Researcher: The binder covers a patch of strands and loops on the aldehyde-activating protein from a Gammaproteobacteria bacterium.

The target is: MTASSEVSFRCPWWLGIYGKPEKKWCGGEAISTDLKEFTIMNLEGGCFCGSIRYRITEGSYPSANCHCTMCRRTSAAAYVSWIVVPTKDFDYVQGEPEVLQSSSHGTRYFCGSCGTPVACVLAEHPDVIDVTICSLDDPGQHPPQSDVHTDTRLSWV

The starting minibinder is: QPSRRERELRREIRRMLEIAKEIGKNDPNIMAMADWIEEQLEQDPSEEELEELKYRLNDALMGRI

Computed backbone of the complex, before any changes:
Amino acid sequence: MTASSEVSFRCPWWLGIYGKPEKKWCGGEAISTDLKEFTIMNLEGGCFCGSIRYRITEGSYPSANCHCTMCRRTSAAAYVSWIVVPTKDFDYVQGEPEVLQSSSHGTRYFCGSCGTPVACVLAEHPDVIDVTICSLDDPGQHPPQSDVHTDTRLSWV
Amino acid sequence: QPSRRERELRREIRRMLEIAKEIGKNDPNIMAMADWIEEQLEQDPSEEELEELKYRLNDALMGRI
């Protein structure tokens, strides 16, 4: 007879949750948070399996959905969403990606264990790295601001 | 005088211009566009014009991909 019937929703495992107004924190005064004051500007992410982790300096970054055929094929996706990050603001903090030279000037980085596409660097712009939005821990906070290479957009997108 | 949204847009555009200058080290078209955006900011643009400037800056930076 296993007695694991009740998962104790202890505060610790979701202590780093999004701030919610009037949400009670375990063991203390109710944490009154205004979403406007919630400052999780943590741009951290990684691959699906957790082998690769990266960190990005807090800030605003250009972003778009890329509809080019190379993005579609290398990720097997209808499009890939990217942010553009100066390399000085990007750090791998755990693991190293595998490398794919996808064109004469594009180098793609992905997790060799689970396949998650992480980043791309163009040879002509070595001081920035393009990072996949969907590999961020909270991709919903980073909606793409435009669409590029729409000449190859799939008709049903 | 400026609204909260106008101050936010200006902050966002300035941050994106910093990134544009990084790319522009090796891309004179992006540097020229960044310079043009800076000139437009000095013309006291409306909130709607700031939205357009932000969109244009973002689109140009992402079009390099």

Modeller: Its first and third helices lie over target P62, P86 and V128, while its tail reaches W82, H125 and D130. All structures and effects here are predictions, with no binding measurements behind them.

Researcher: Take K to E at position 54 with D to E at position 59. In helix 3, K54 grazes target Q145 and D59 grazes S146 to V148. What is the outlook?

Modeller: Binding is likely impaired, so we keep the start as the working design. The binder shifts, with E59 meeting target P21 and new hydrogen bonds forming to S60 and H149. Added negative charge near target D147 may be unwelcome, but neither swap is isolated.

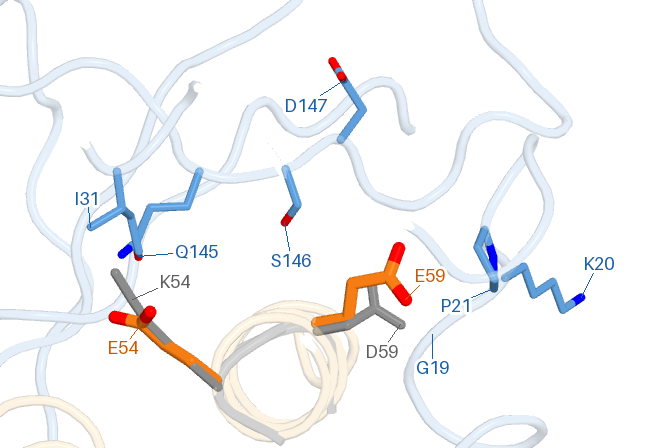
D59E and K54E near target P21, Q145 and D147, old binder overlaid on the new pose, with old side chains gray, new ones orange and target residues blue. In every panel, a dashed line is a polar contact in that particular model; the description keeps to bonds found in a majority of the models.

Researcher: What about R to T at position 15 with G to V at position 63? R15, in helix 1, rests on target S60, and G63 skims V148 and H149.

Modeller: No effect on binding is expected. In a shifted pose, T15 still meets S60 and the V63 backbone hydrogen-bonds to H149, with no net gain.

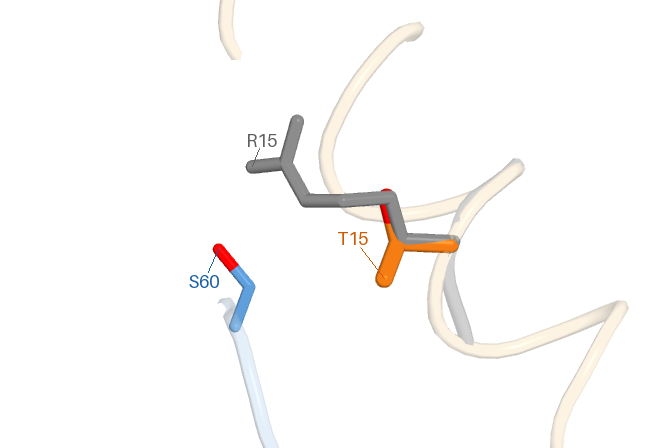
R15T beside target S60, old binder overlaid on the new pose.

Researcher: Consider L to Y at position 61 with R to Y at position 64. L61 sits on target P62, while R64 lies against H125, hydrogen-bonds to it and salt-bridges to D130.

Modeller: This mutant is predicted to be a far worse binder, with no reliable placement on the target. Tyrosine cannot supply that salt bridge and may crowd P62, so either swap could be responsible.

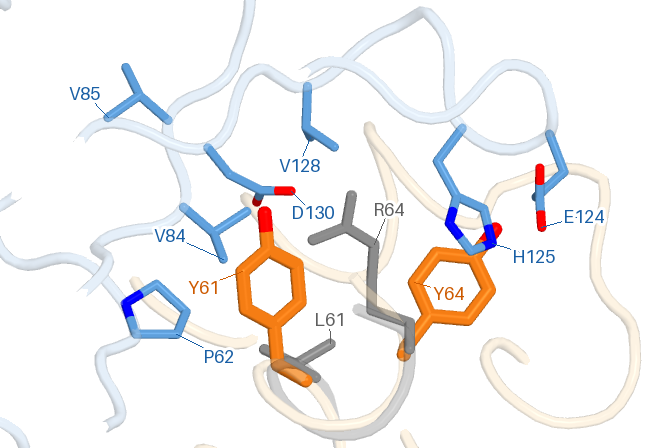
R64Y and L61Y near target P62, H125 and D130, mutant overlaid on the earlier pose.

Researcher: Would E to L at position 22 hurt? This helix 1 glutamate lies close to target D127.

Modeller: It should actually help predicted binding, and the mutant becomes the working design. L22 nestles against target P86, D127 and V128. Binder K25 gains a salt bridge to D127, and N26 a hydrogen bond to the E124 backbone. The swap probably relieves repulsion between acids while covering a nonpolar patch.

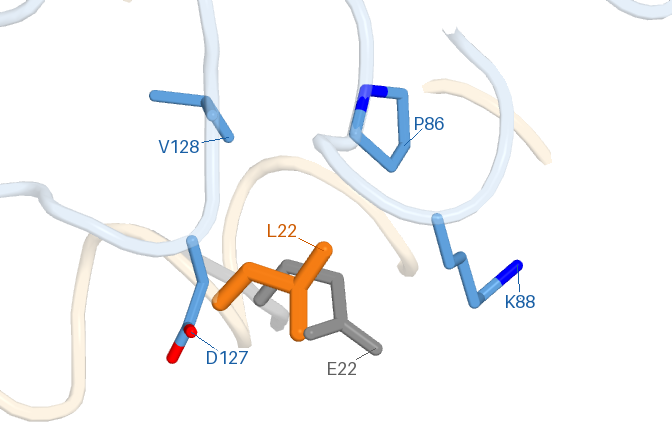
E22L among target P86, D127 and V128.

Researcher: How does I to V at position 23 compare? I23 contacts target H125 and V128.

Modeller: Binding is likely comparable. Valine reaches the same partners, so the extra carbon seems dispensable. We keep I23.

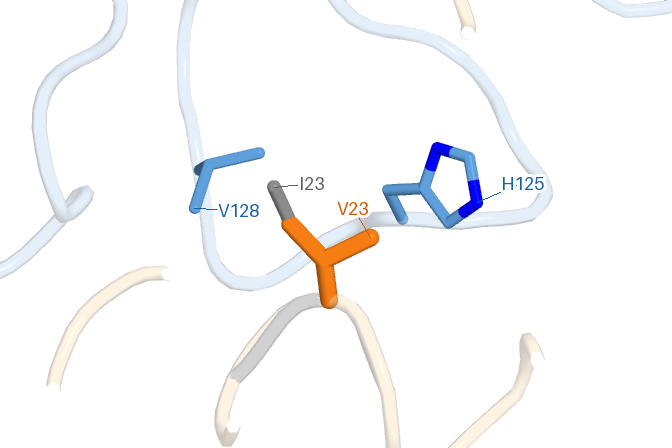
I23V beside target H125 and V128, old binder overlaid on the new pose.

Researcher: And E to Q at position 12 with D to L at position 59? E12 brushes target S60, and D59 brushes S146 to V148.

Modeller: Binding is expected to stay level. The pose moves and L59 also skims target Y18 and G19, but both positions remain peripheral, which may explain why losing their charges matters little.

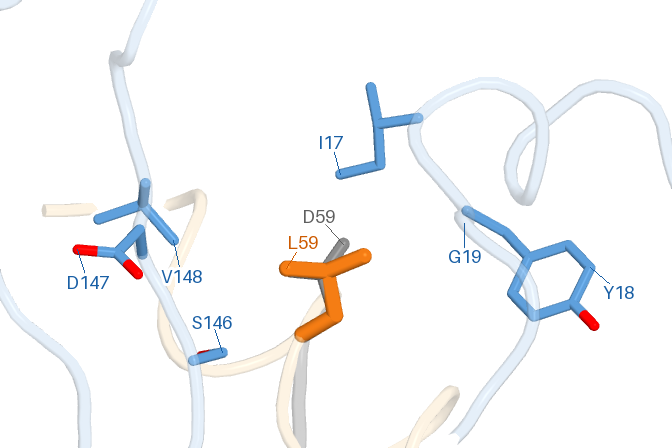
D59L near target Y18, G19 and S146 to V148, old binder overlaid on the new pose.

Researcher: Is I to V at position 30 better, worse or equivalent? I30, in helix 2, has no lasting target contact.

Modeller: Equivalent, by prediction. V30 stays clear too, so the target presumably has little chance to sense the difference.

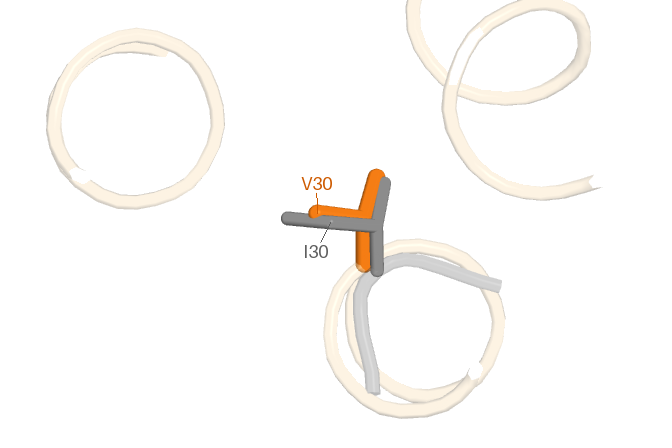
I30V, with no target residue near enough to draw.

Researcher: Would R to L at position 64 hurt? That is the arginine engaging target H125 and D130.

Modeller: Yes, predicted binding suffers greatly, and we retain R64. The binder repositions, putting L64 on target Y18 and helix 2 against P12, W13 and W14. Binder N26 and D27 lose their hydrogen bonds, and M62 leaves W82. Like tyrosine, leucine lacks the positive charge that suits D130, suggesting that arginine anchors the pose.

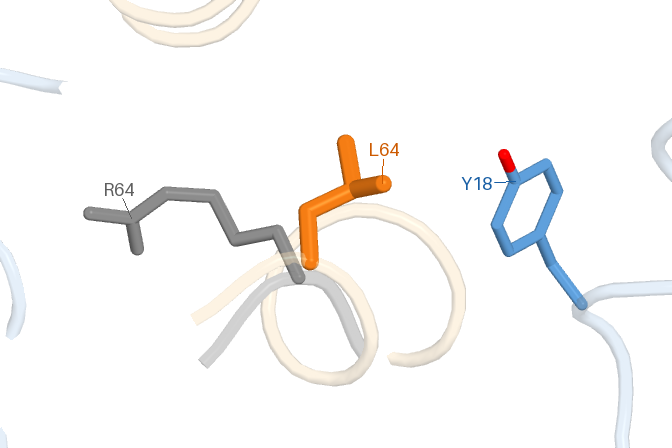
R64L beside target Y18, old binder overlaid on the new pose.

Researcher: Take N to Y at position 26 with I to L at position 65. N26 hydrogen-bonds to the target's E124 backbone. The terminal I65 touches C66 and W82, and its backbone bonds to H149.

Modeller: Binding is likely on a par with the working design. Y26 trades its hydrogen bond for contact with target P126, perhaps an even exchange. L65 preserves the isoleucine's contacts and adds D130.

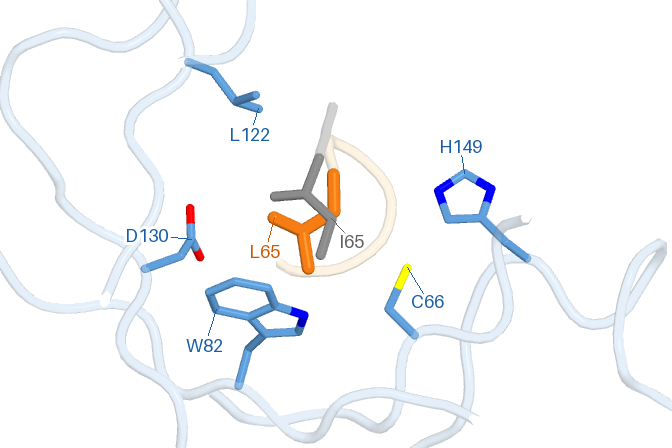
I65L among target C66, W82, D130 and H149.

Researcher: What should I expect from E to Q at position 12 alone, where the glutamate just reaches target S60?

Modeller: No change in predicted binding. Q12 sits more closely against S60, but a neutral serine probably has little preference between acid and amide.

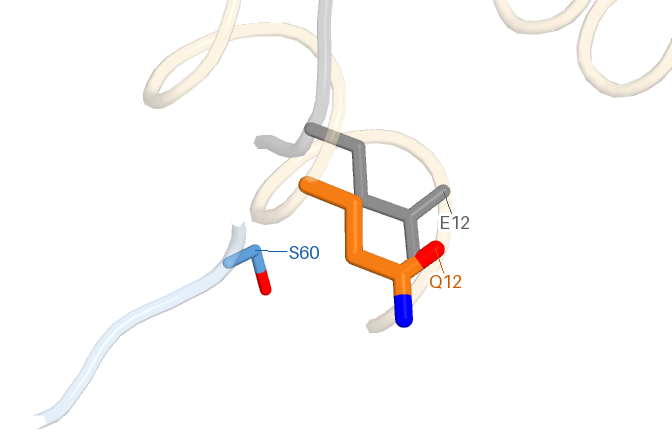
E12Q beside target S60.

Researcher: Evaluate R to E at position 15 with I to L at position 65. R15 now touches target S60, hydrogen-bonds to Y61 and salt-bridges to D89, close to the positive K88. I65 lies on C66 and W82.

Modeller: The mutant is modelled as equivalent. E15 hydrogen-bonds to the S60 side chain and backbone, which may offset the lost arginine contacts. L65 again adds D130.

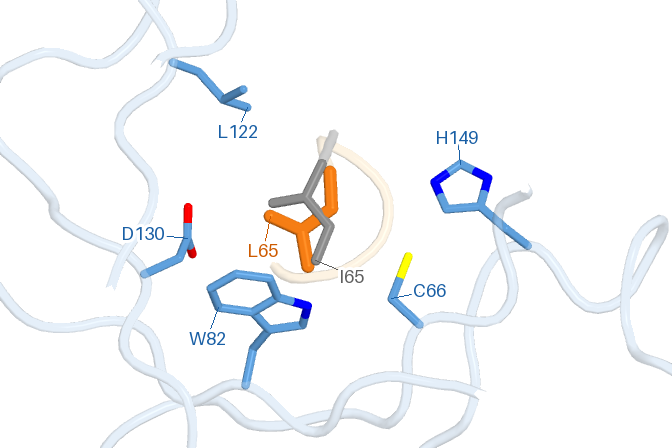
I65L near target C66, W82 and D130.

Researcher: Does R to K at position 15 hurt, given the arginine's links to target S60, Y61 and D89?

Modeller: No, the predicted interaction holds steady, although K15 only grazes S60. Those links seem worth little overall, possibly because nearby K88 repels a positive side chain.

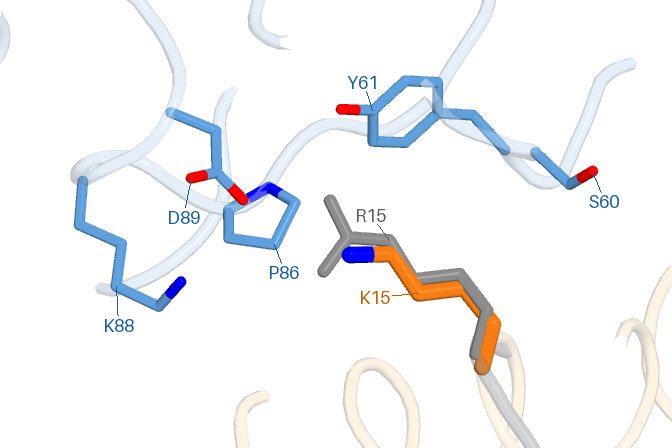
R15K near target S60, Y61, K88 and D89.

Researcher: How about I to L at position 65 by itself, against target C66 and W82?

Modeller: Binding is likely comparable. Leucine keeps those neighbours and the backbone bond to H149, and touches D130. Either hydrophobic shape appears to fit.

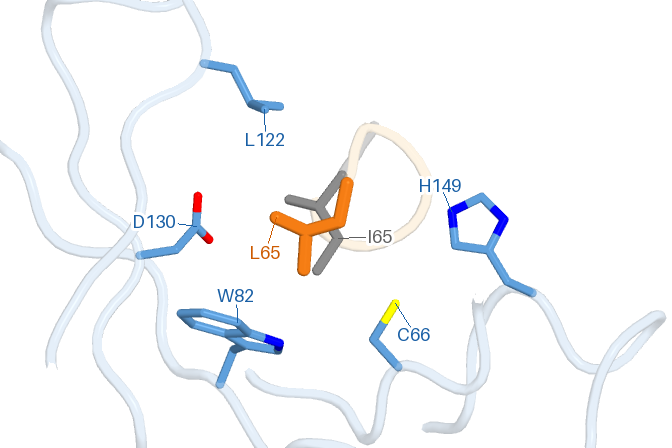
I65L with target C66, W82, L122 and H149.

Researcher: Now pair D to G at position 44 with I to L at position 65. D44 is in a loop off the interface, and I65 has the same C66 and W82 contacts.

Modeller: No effect on binding is expected. G44 stays away from the target. L65 has D130 in place of C66 but retains W82 and H149, which may be enough.

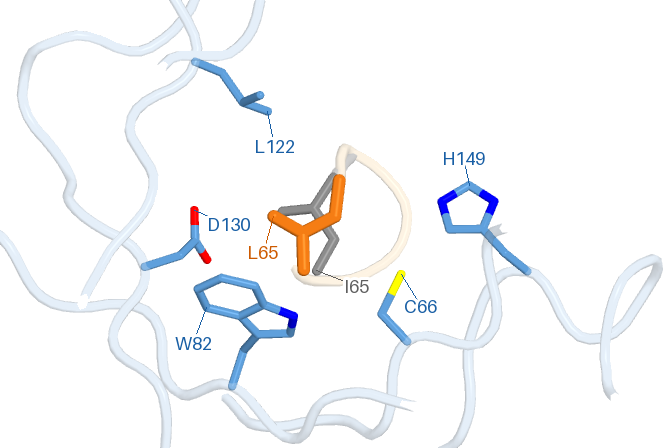
I65L beside target W82, D130 and H149.

Researcher: Evaluate R to E at position 15 with I to V at position 19. R15 engages target S60, Y61 and D89, and I19 lies against Y61, P62 and P86.

Modeller: This is a better binder by prediction, and it becomes the working design. The pose adjusts: E15 hydrogen-bonds to S60, V19 keeps both prolines, and binder M16 picks up Y61. Binder D27 loses its bond to H125, and M62 its contact with W82. The smaller valine may let helix 1 settle more favorably. E15 brought no gain alongside L65, but V19 never appears alone, so the benefit may need both swaps.

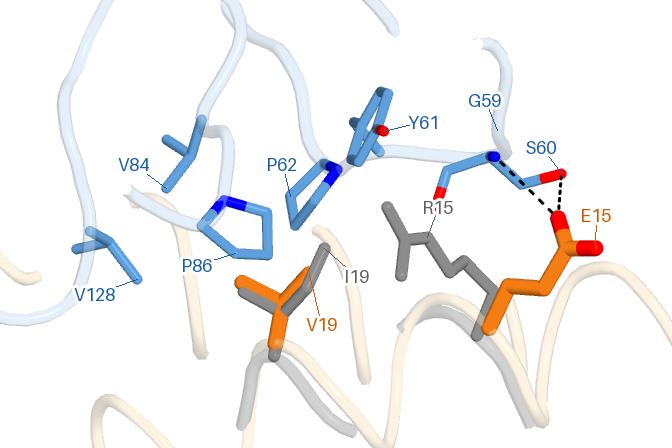
I19V and R15E near target S60, Y61, P62 and P86, old binder overlaid on the new pose.

Researcher: Would W to Y at position 36 hurt? This helix 2 tryptophan makes no consistent target contact.

Modeller: No, predicted binding stays about the same, so W36 remains. The pose moves somewhat, but Y36 is also off the interface.

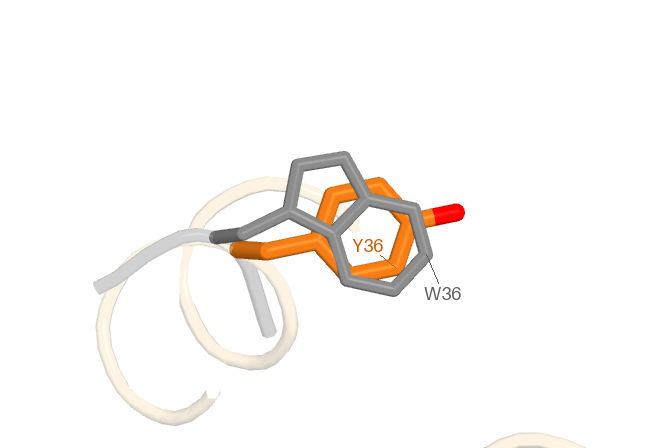
W36Y, with no target residue close enough to show.

Researcher: Which design comes out best overall?

Modeller: The one carrying E15, V19 and L22. It is predicted to bind far better than the start, with a confidently modelled interface.

Its sequence is: QPSRRERELRREIREMLEVAKLIGKNDPNIMAMADWIEEQLEQDPSEEELEELKYRLNDALMGRI

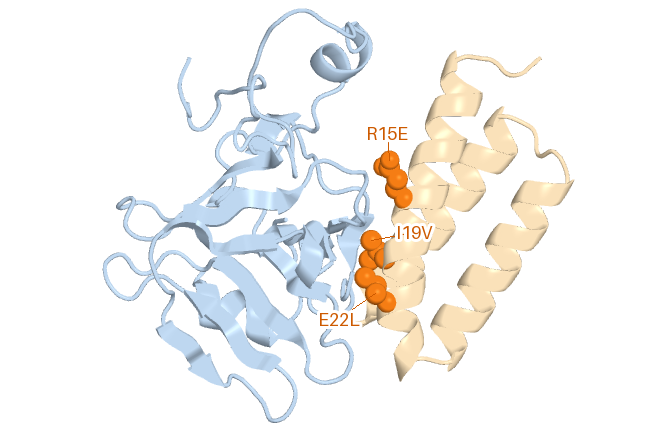
The final complex, target pale blue and binder pale orange, with side chains changed from the start as orange spheres.

Researcher: What does this target want from a binder?

Modeller: The predictions favor a nonpolar helix 1 face, with binder M16, V19, L22 and I23 spanning target P62, P86 and V128. Polar partners flank it: E15 for target S60, K25 for D127 and N26 for the E124 backbone. V19 is favored together with E15.

On helix 3, the predictions favor keeping R64 against target H125 and D130. Binder L61 and M62 cover P62, and N58 hydrogen-bonds to S63, Q145 and S146, though their individual contributions are untested. Isoleucine or leucine at position 65 suits target W82, with the backbone bonding to H149.

They argue against an acid at position 22 beside target D127, against the paired glutamates at 54 and 59, and above all against trading R64 for an uncharged, hydrophobic side chain.